Side-chain replacements in a minibinder for a GNAT family N-acetyltransferase

The target was a GNAT family N-acetyltransferase from Paracoccaceae: MRAVLREARTTDAAACAAILRDWAAETPWYPRSDPPEAREGAVAARMRQGLGIVAESDRIDGFILLEGGYVACLYVARGARGKGLGARLLDAAKELRPALLLWTHAANTGARAFYEREGFVATGASDGADNAERLPDIEYVWRQGETR

The starting binder, which served as the first template, was: MRGRYSEEELRRIFARILEDYIEFVYDHPGLGDEERIRRLAEQYGIEEELVREWFYEVWFPYRLTN

A model of the two together, with the target as the first chain:
């Protein structure tokens, strides 16, 4: 069944948090310490503060969370990857905002390649001393109408 | 964020700063965090320490990425 994009509801937070949990569990370099209830609560709060979009088939296959131009989350469930859902979610965000900013971990070479392919430009980096995961990250920005 | 501003006031201030920050970093790739903090503080006429606190205690520790 092909996924359809729709606005997220706070009742989607459990399914979205599960995608994050599964991603963390399969990612060897990522710390896996957050309790499930805290992660779900954080996702729900960001849905209330901003705008979420889910890709839904018979389940939620992926989601993006926006706070203004900030992309707080973009995740696709393991079984739904490689099918263009990430690009579809980003395209929806690009229609809503004139510019987008996000961070990805430096070790996440797949995500970095994806964002560069989607027109994002690296604008900064940190060693991670001040982020929640304490891992190096790369800042990426996309702007409407710019060719890089 | 200290007792001069309510939580809602700070959220509104920094939501506005975030939009300008995105355009700012796009136009100045590779500019260091302390220089970004200094320039944003100057642009909004607020103390560098408030911008620095937002940067390191609100914005960066709670960001999620993929």
């Amino acid at each position: 069944m092909r996924a359809v994009l729709r606005e997220a509801r706070t009742t989607d937070a459990a399914a979205c948090a599960a995608i994050l949990r599964d991603w963390a569990a399969e990612t060897p370099w990522y710390p896996r310490s957050d309790p499930p209830e805290a992660r779900e609560g954080a996702v729900a709060a960001r849905m209330r503060q901003g705008l979420g979009i889910v890709a839904e088939s018979d389940r939620i296959d992926g989601f993006i969370l926006l706070e203004g131009g900030y992309v707080a989350c973009l995740y696709v469930a393991r079984g739904a990857r490689g099918k263009g859902l990430g690009a579809r979610l980003l395209d929806a965000a690009k229609e809503l905002r004139p510019a987008l900013l996000l961070w990805t971990h430096a070790a996440n070479t797949g995500a970095r390649a994806f964002y560069e392919r989607e027109g994002f430009v690296a604008t900064g980096a940190s060693d991670g001393a001040d982020n929640a995961e304490r891992l190096p990250d790369i800042e990426y920005v996309w702007r409407q109408g710019e060719t890089r | 964020m200290r007792g001069r501003y309510s939580e809602e006031e700070l959220r509104r201030i920094f939501a506005r700063i975030l939009e300008d920050y995105i355009e700012f970093v796009y136009d100045h790739p590779g500019l260091g965090d302390e220089e970004r903090i200094r320039r944003l503080a100057e642009q909004y006429g607020i103390e560098e320490e408030l911008v620095r606190e937002w940067f390191y205690e609100v914005w960066f520790p709670y960001r999620l990425t993929n």

None of these binders was made or assayed, so every structure and outcome is a prediction.

The first mutant combined V25→L and Y26→R in the binder's first helix and gave a predicted loss. In the template, V25 rested on target T123, and Y26 lay against target V141, R143, E146 and R148. The mutant could not be placed reliably, so its contacts were unknown, but a positive side chain may have been unwelcome beside the target's arginines.

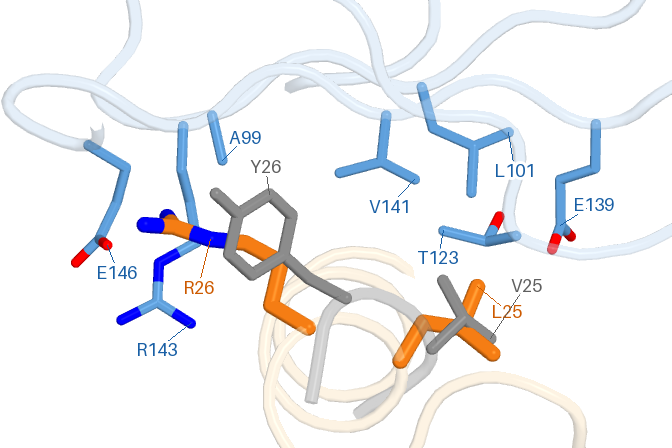
V25→L and Y26→R, overlaid on the template's pose near target T123, V141 and R143, with old side chains gray, new ones orange and target residues blue. Only one of the repeated predictions is pictured each time, with dashes for its possible hydrogen bonds; the description keeps to bonds found in a majority of the models.

Pairing V25→Y with T65→W, in the binder's C-terminal tail, also brought a predicted loss. T65 had hydrogen-bonded to target H105 and, through its backbone, to target Y75. No dependable binding arrangement emerged. Either large ring might have crowded a site that had held a small side chain.

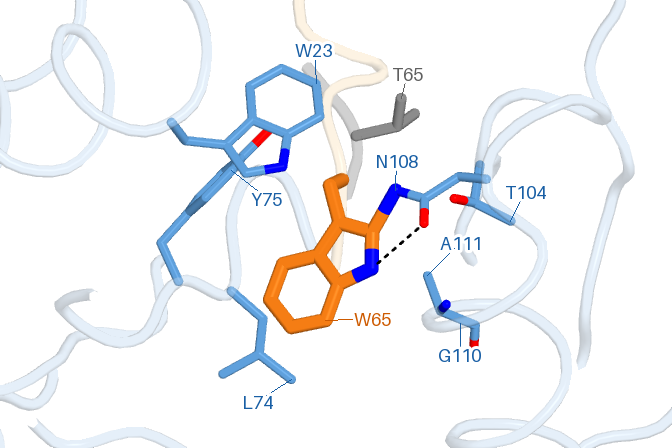
T65→W near target L74, Y75 and T104.

E23→H in the first helix and L64→F in the tail together produced a large predicted gain. H23 stayed against target R143, exchanging the glutamate's salt bridge for a hydrogen bond. F64 kept the backbone hydrogen bond to target Y70 and added packing against target C73, plausibly because its ring reached farther than leucine. Either replacement could have been responsible, and both passed into the new template.

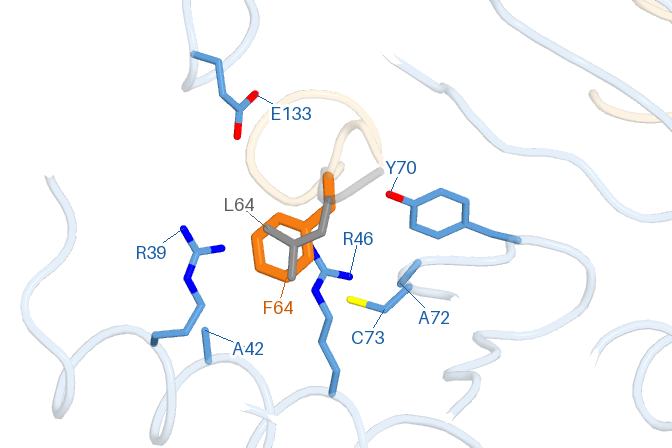
L64→F near target R46, Y70 and C73.

The next mutant carried F60→K and Y62→N in the third helix, and the predicted gain was large. F60 had touched target D130, whereas K60 both touched it and formed a salt bridge, a natural match for a carboxylate. N62 retained the backbone hydrogen bond to target R46, and its amide added hydrogen bonds to target R46 and E67. These polar pairings apparently outweighed a new approach of binder D33 to the like-charged target D130. This mutant became the template.

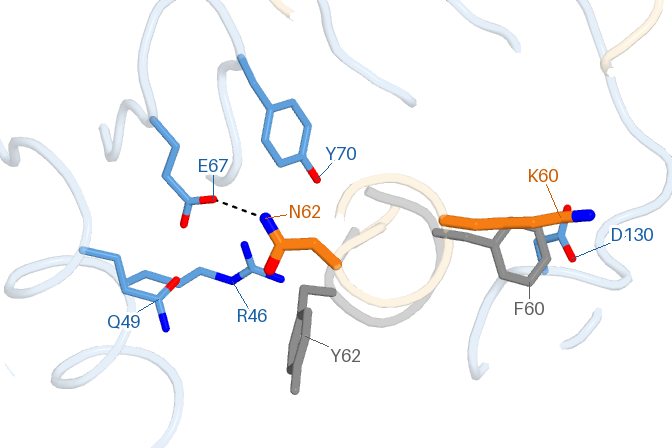
F60→K and Y62→N near target R46, E67 and D130.

D27→G in the first helix, together with R63→Y in the tail, caused a large predicted loss. D27 had formed a salt bridge with target R143. R63 had formed one with target D137, while hydrogen-bonding to target S126 and lying against target W103 and D130. The mutant had no trustworthy pose, perhaps because neither new residue could supply the missing charge.

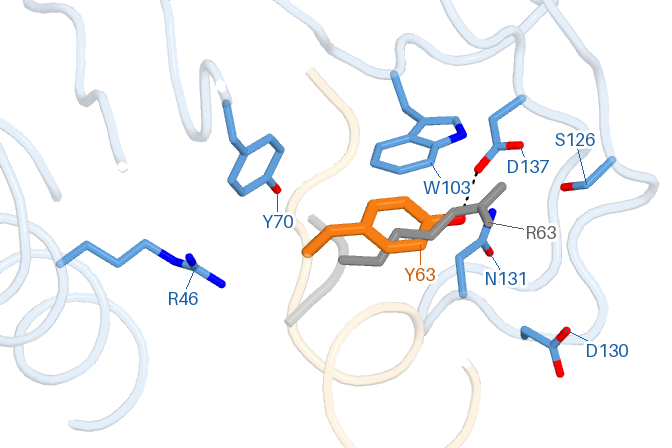
R63→Y near target W103, S126, D130 and D137.

When R63→Y was combined with Y21→L in the first helix, the result was a large predicted loss. Y21 had leaned on target L101, but neither L21 nor Y63 held a lasting contact. The binder shifted, separating its W59 from target L101 and its K60 from target D130. The original side chains may therefore have helped to position other parts of the interface.

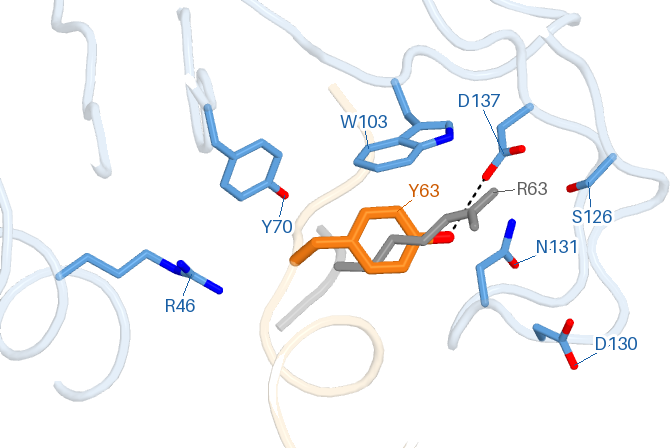
R63→Y with target Y70, W103, D130 and D137.

G30→A, in the loop after the first helix, and F64→H left predicted binding essentially unchanged. A30 preserved the glycine's main-chain hydrogen bond to the backbone of target T123. H64 kept the contacts with target Y70 and C73 and added a hydrogen bond to target Y75. Both replacements seemed tolerated, but the extra bond brought no evident advantage, and the template was retained.

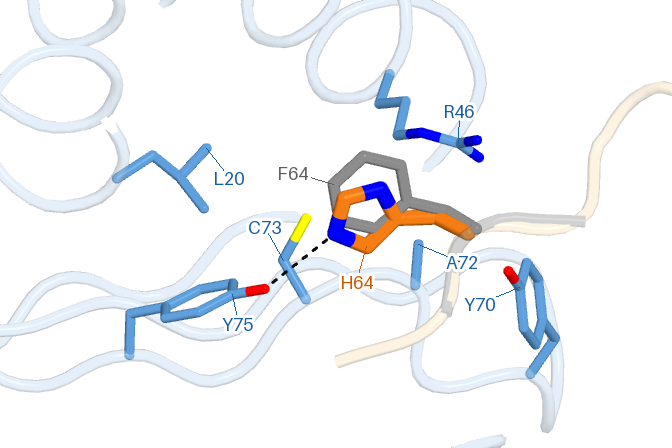
F64→H near target Y70, C73 and Y75.

The mutant with Y21→K and Y26→H suffered a large predicted loss. In the template, Y21 covered target L101, and Y26 spanned target V121, V141, R143 and E146. The new contacts could not be assigned with confidence. A charged lysine and a smaller, polar ring were probably poorer partners for the target's leucine and valines.

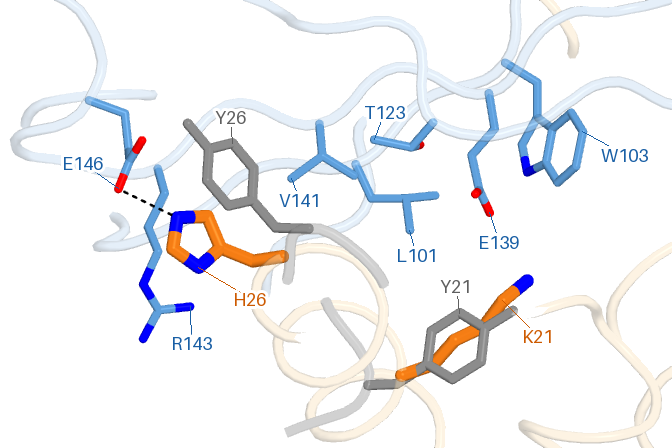
Y21→K and Y26→H near target L101, V141 and R143.

Y26→R with T65→L likewise gave a large predicted loss. R26 kept much of the tyrosine's packing and formed a salt bridge with target E146, but it brought positive charge close to target R143. L65 lacked the threonine's hydrogen bond to target D137, although its backbone bonded to target Y75. Next to it, binder N66 lost hydrogen bonds to the backbone of target W103 and H105. Repulsion, a disturbed tail or both could have been the cause.

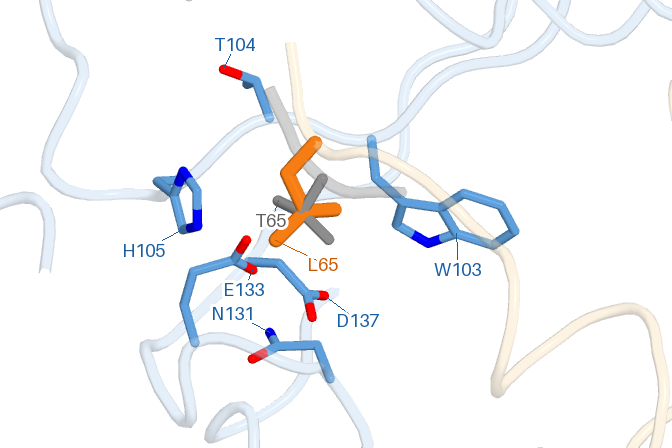
T65→L near target W103, H105 and D137.

L18→I in the first helix and T65→I led to a large predicted loss. L18 had only grazed target E67, G69 and Y70, and I18 made no persistent contact. I65 remained against target W103, T104, H105, N131 and D137, without the hydroxyl that had bonded to D137. These modest differences did not explain the size of the loss.

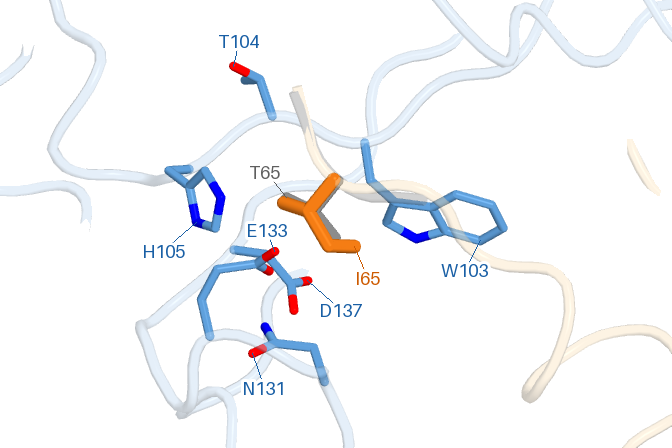
T65→I near target T104, H105, N131 and D137.

With F64→L and T65→V, there was no appreciable predicted gain or loss. L64 kept its backbone bond to target Y70 and lay against target R46 instead of C73. V65, nearly the same shape as threonine, preserved the packing without the hydrogen bond to target D137, suggesting that size mattered more here than the hydroxyl. The tolerated return to leucine also hinted that H23 had contributed to the earlier gain, although no mutant isolated it. Neither replacement was adopted.

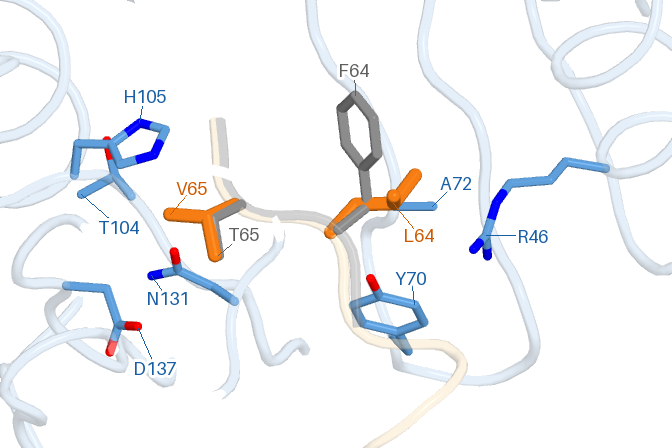
F64→L and T65→V near target R46, Y70, H105 and D137.

Combining R36→H in the second helix with R63→Q resulted in a large predicted loss. R36 had reached the backbone of target T123 and formed a salt bridge with target E139, and the shorter histidine did neither. Q63 lay against target W103 and H105 but lacked the arginine's links to target S126 and D137. The binder moved, consistent with the long, positive side chains having anchored it to the target's acidic residues.

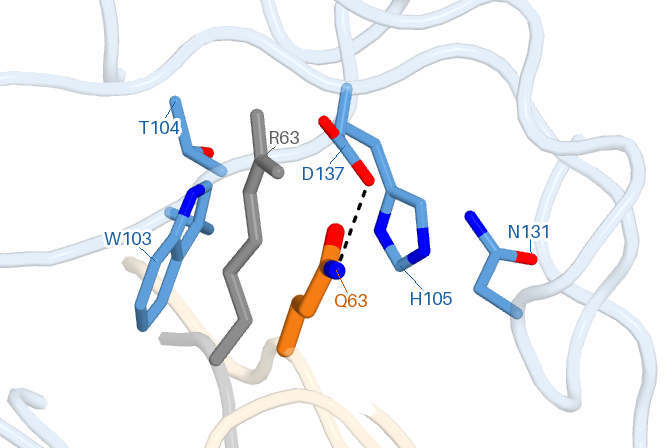
R63→Q near target W103, H105 and D137, with the template overlaid on the new pose.

H23→G and R36→V gave a predicted loss. Glycine only brushed target R143, where histidine had packed and hydrogen-bonded, and it may also have made the first helix less stable. V36 gave up the contacts with target T123 and E139. Binder Y21 gained a hydrogen bond to that glutamate, but this apparently did not compensate.

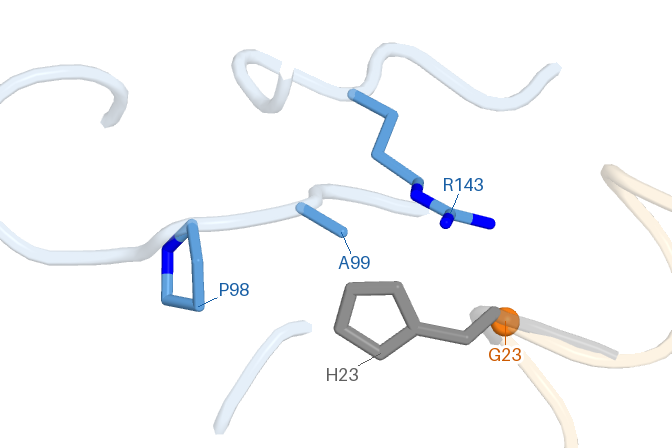
H23→G near target P98, A99 and R143.

For V25→I and the nearby loop replacement P29→E, the prediction was a large loss. I25 made fuller contact with target T123 and E139 than valine had, but E29 abandoned the proline's contact with T123. The backbone hydrogen bond between binder G30 and target T123 also disappeared. The rigid proline may have held the loop in the shape needed for that bond, although the bulkier I25 could also have displaced it.

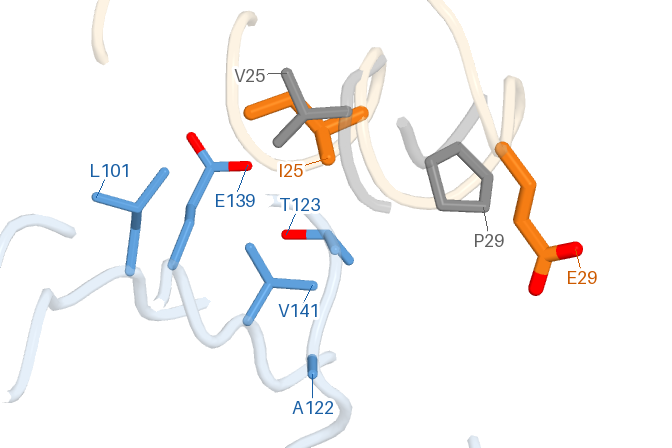
V25→I and P29→E near target A122, T123 and E139.

The mutant bearing Y26→D and T65→R showed a predicted loss. D26 formed salt bridges with target R143 and R148 but no longer touched target V121 or E146. R65 left the threonine's site around target H105 and lay against the like-charged target R46, while binder N62 and F64 lost their backbone bonds to the target. The new salt bridges seemed insufficient to offset the reduced packing and rearranged tail.

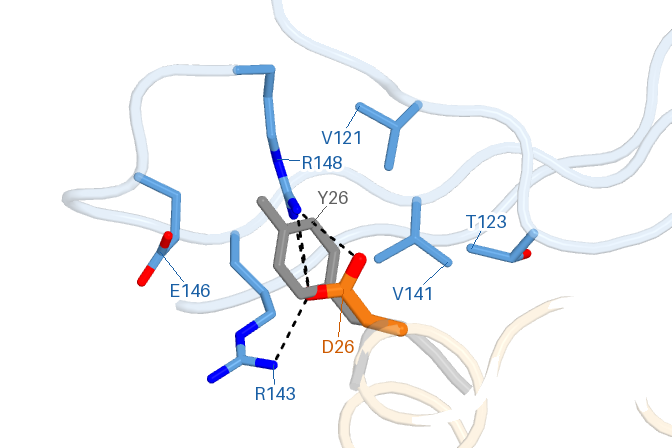
Y26→D near target V121, V141, R143 and R148.

Y21→N together with F64→Y produced a large predicted loss. N21 hydrogen-bonded to target Y70 instead of covering target L101, and binder W59 also lost touch with that leucine. Y64 packed against and hydrogen-bonded to target R46, giving up the phenylalanine's contacts with target Y70 and C73. The new polar contacts were probably a poor exchange for nonpolar packing.

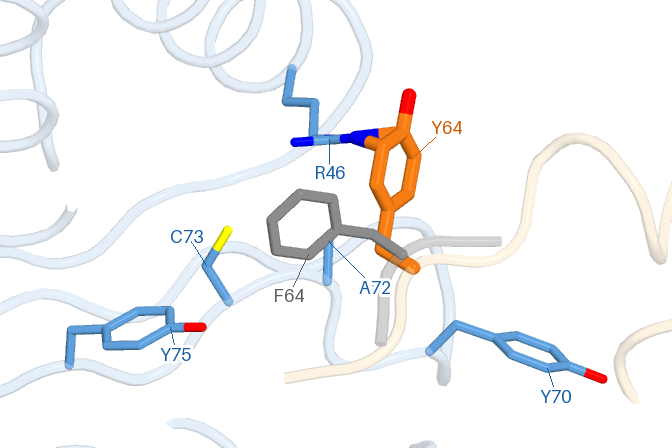
F64→Y near target R46, Y70 and C73.

The best design overall was the template carrying E23→H, F60→K, Y62→N and L64→F, which had a confidently modelled interface and a large predicted gain over the start. Its sequence was: MRGRYSEEELRRIFARILEDYIHFVYDHPGLGDEERIRRLAEQYGIEEELVREWFYEVWKPNRFTN

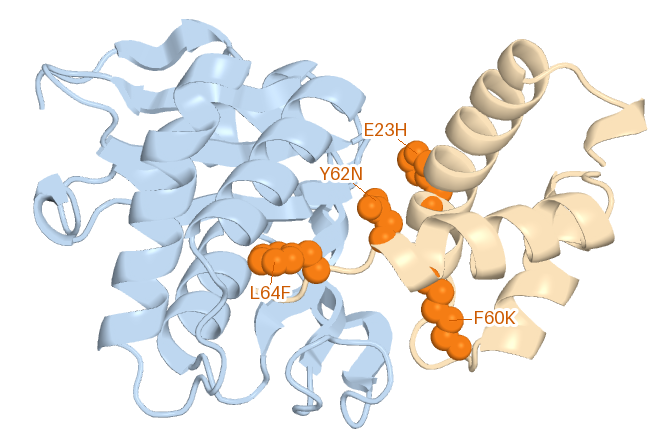
The final complex, with the target pale blue, the binder pale orange and the side chains that differ from the start as orange spheres.

Because replacements came in pairs, the preferences of single positions remained inferences. In the binder's first helix, the predictions favored tyrosines at 21 and 26 over target L101, V121 and V141, with H23 and D27 engaging target R143. The nonpolar binder residues I22 and W59 also met target L101 but were never varied. In the adjoining loop, the favored arrangement had proline at 29 and a small residue at 30 bonded to the backbone of target T123.

Elsewhere, the predictions favored long, positive side chains at binder positions 36, 60 and 63, facing target E139, D130 and D137 respectively, and a small amide at 62 for target R46 and E67. Position 64 accepted phenylalanine, histidine or leucine, each keeping the backbone bond to target Y70. Position 65 suited a compact threonine or valine, beside the bonds from binder N66 to the target backbone. The predictions disfavored replacing the tyrosines at 21 and 26 or the arginines at 36 and 63, enlarging residues 25 or 65, and placing positive charge beside target R46 or R143.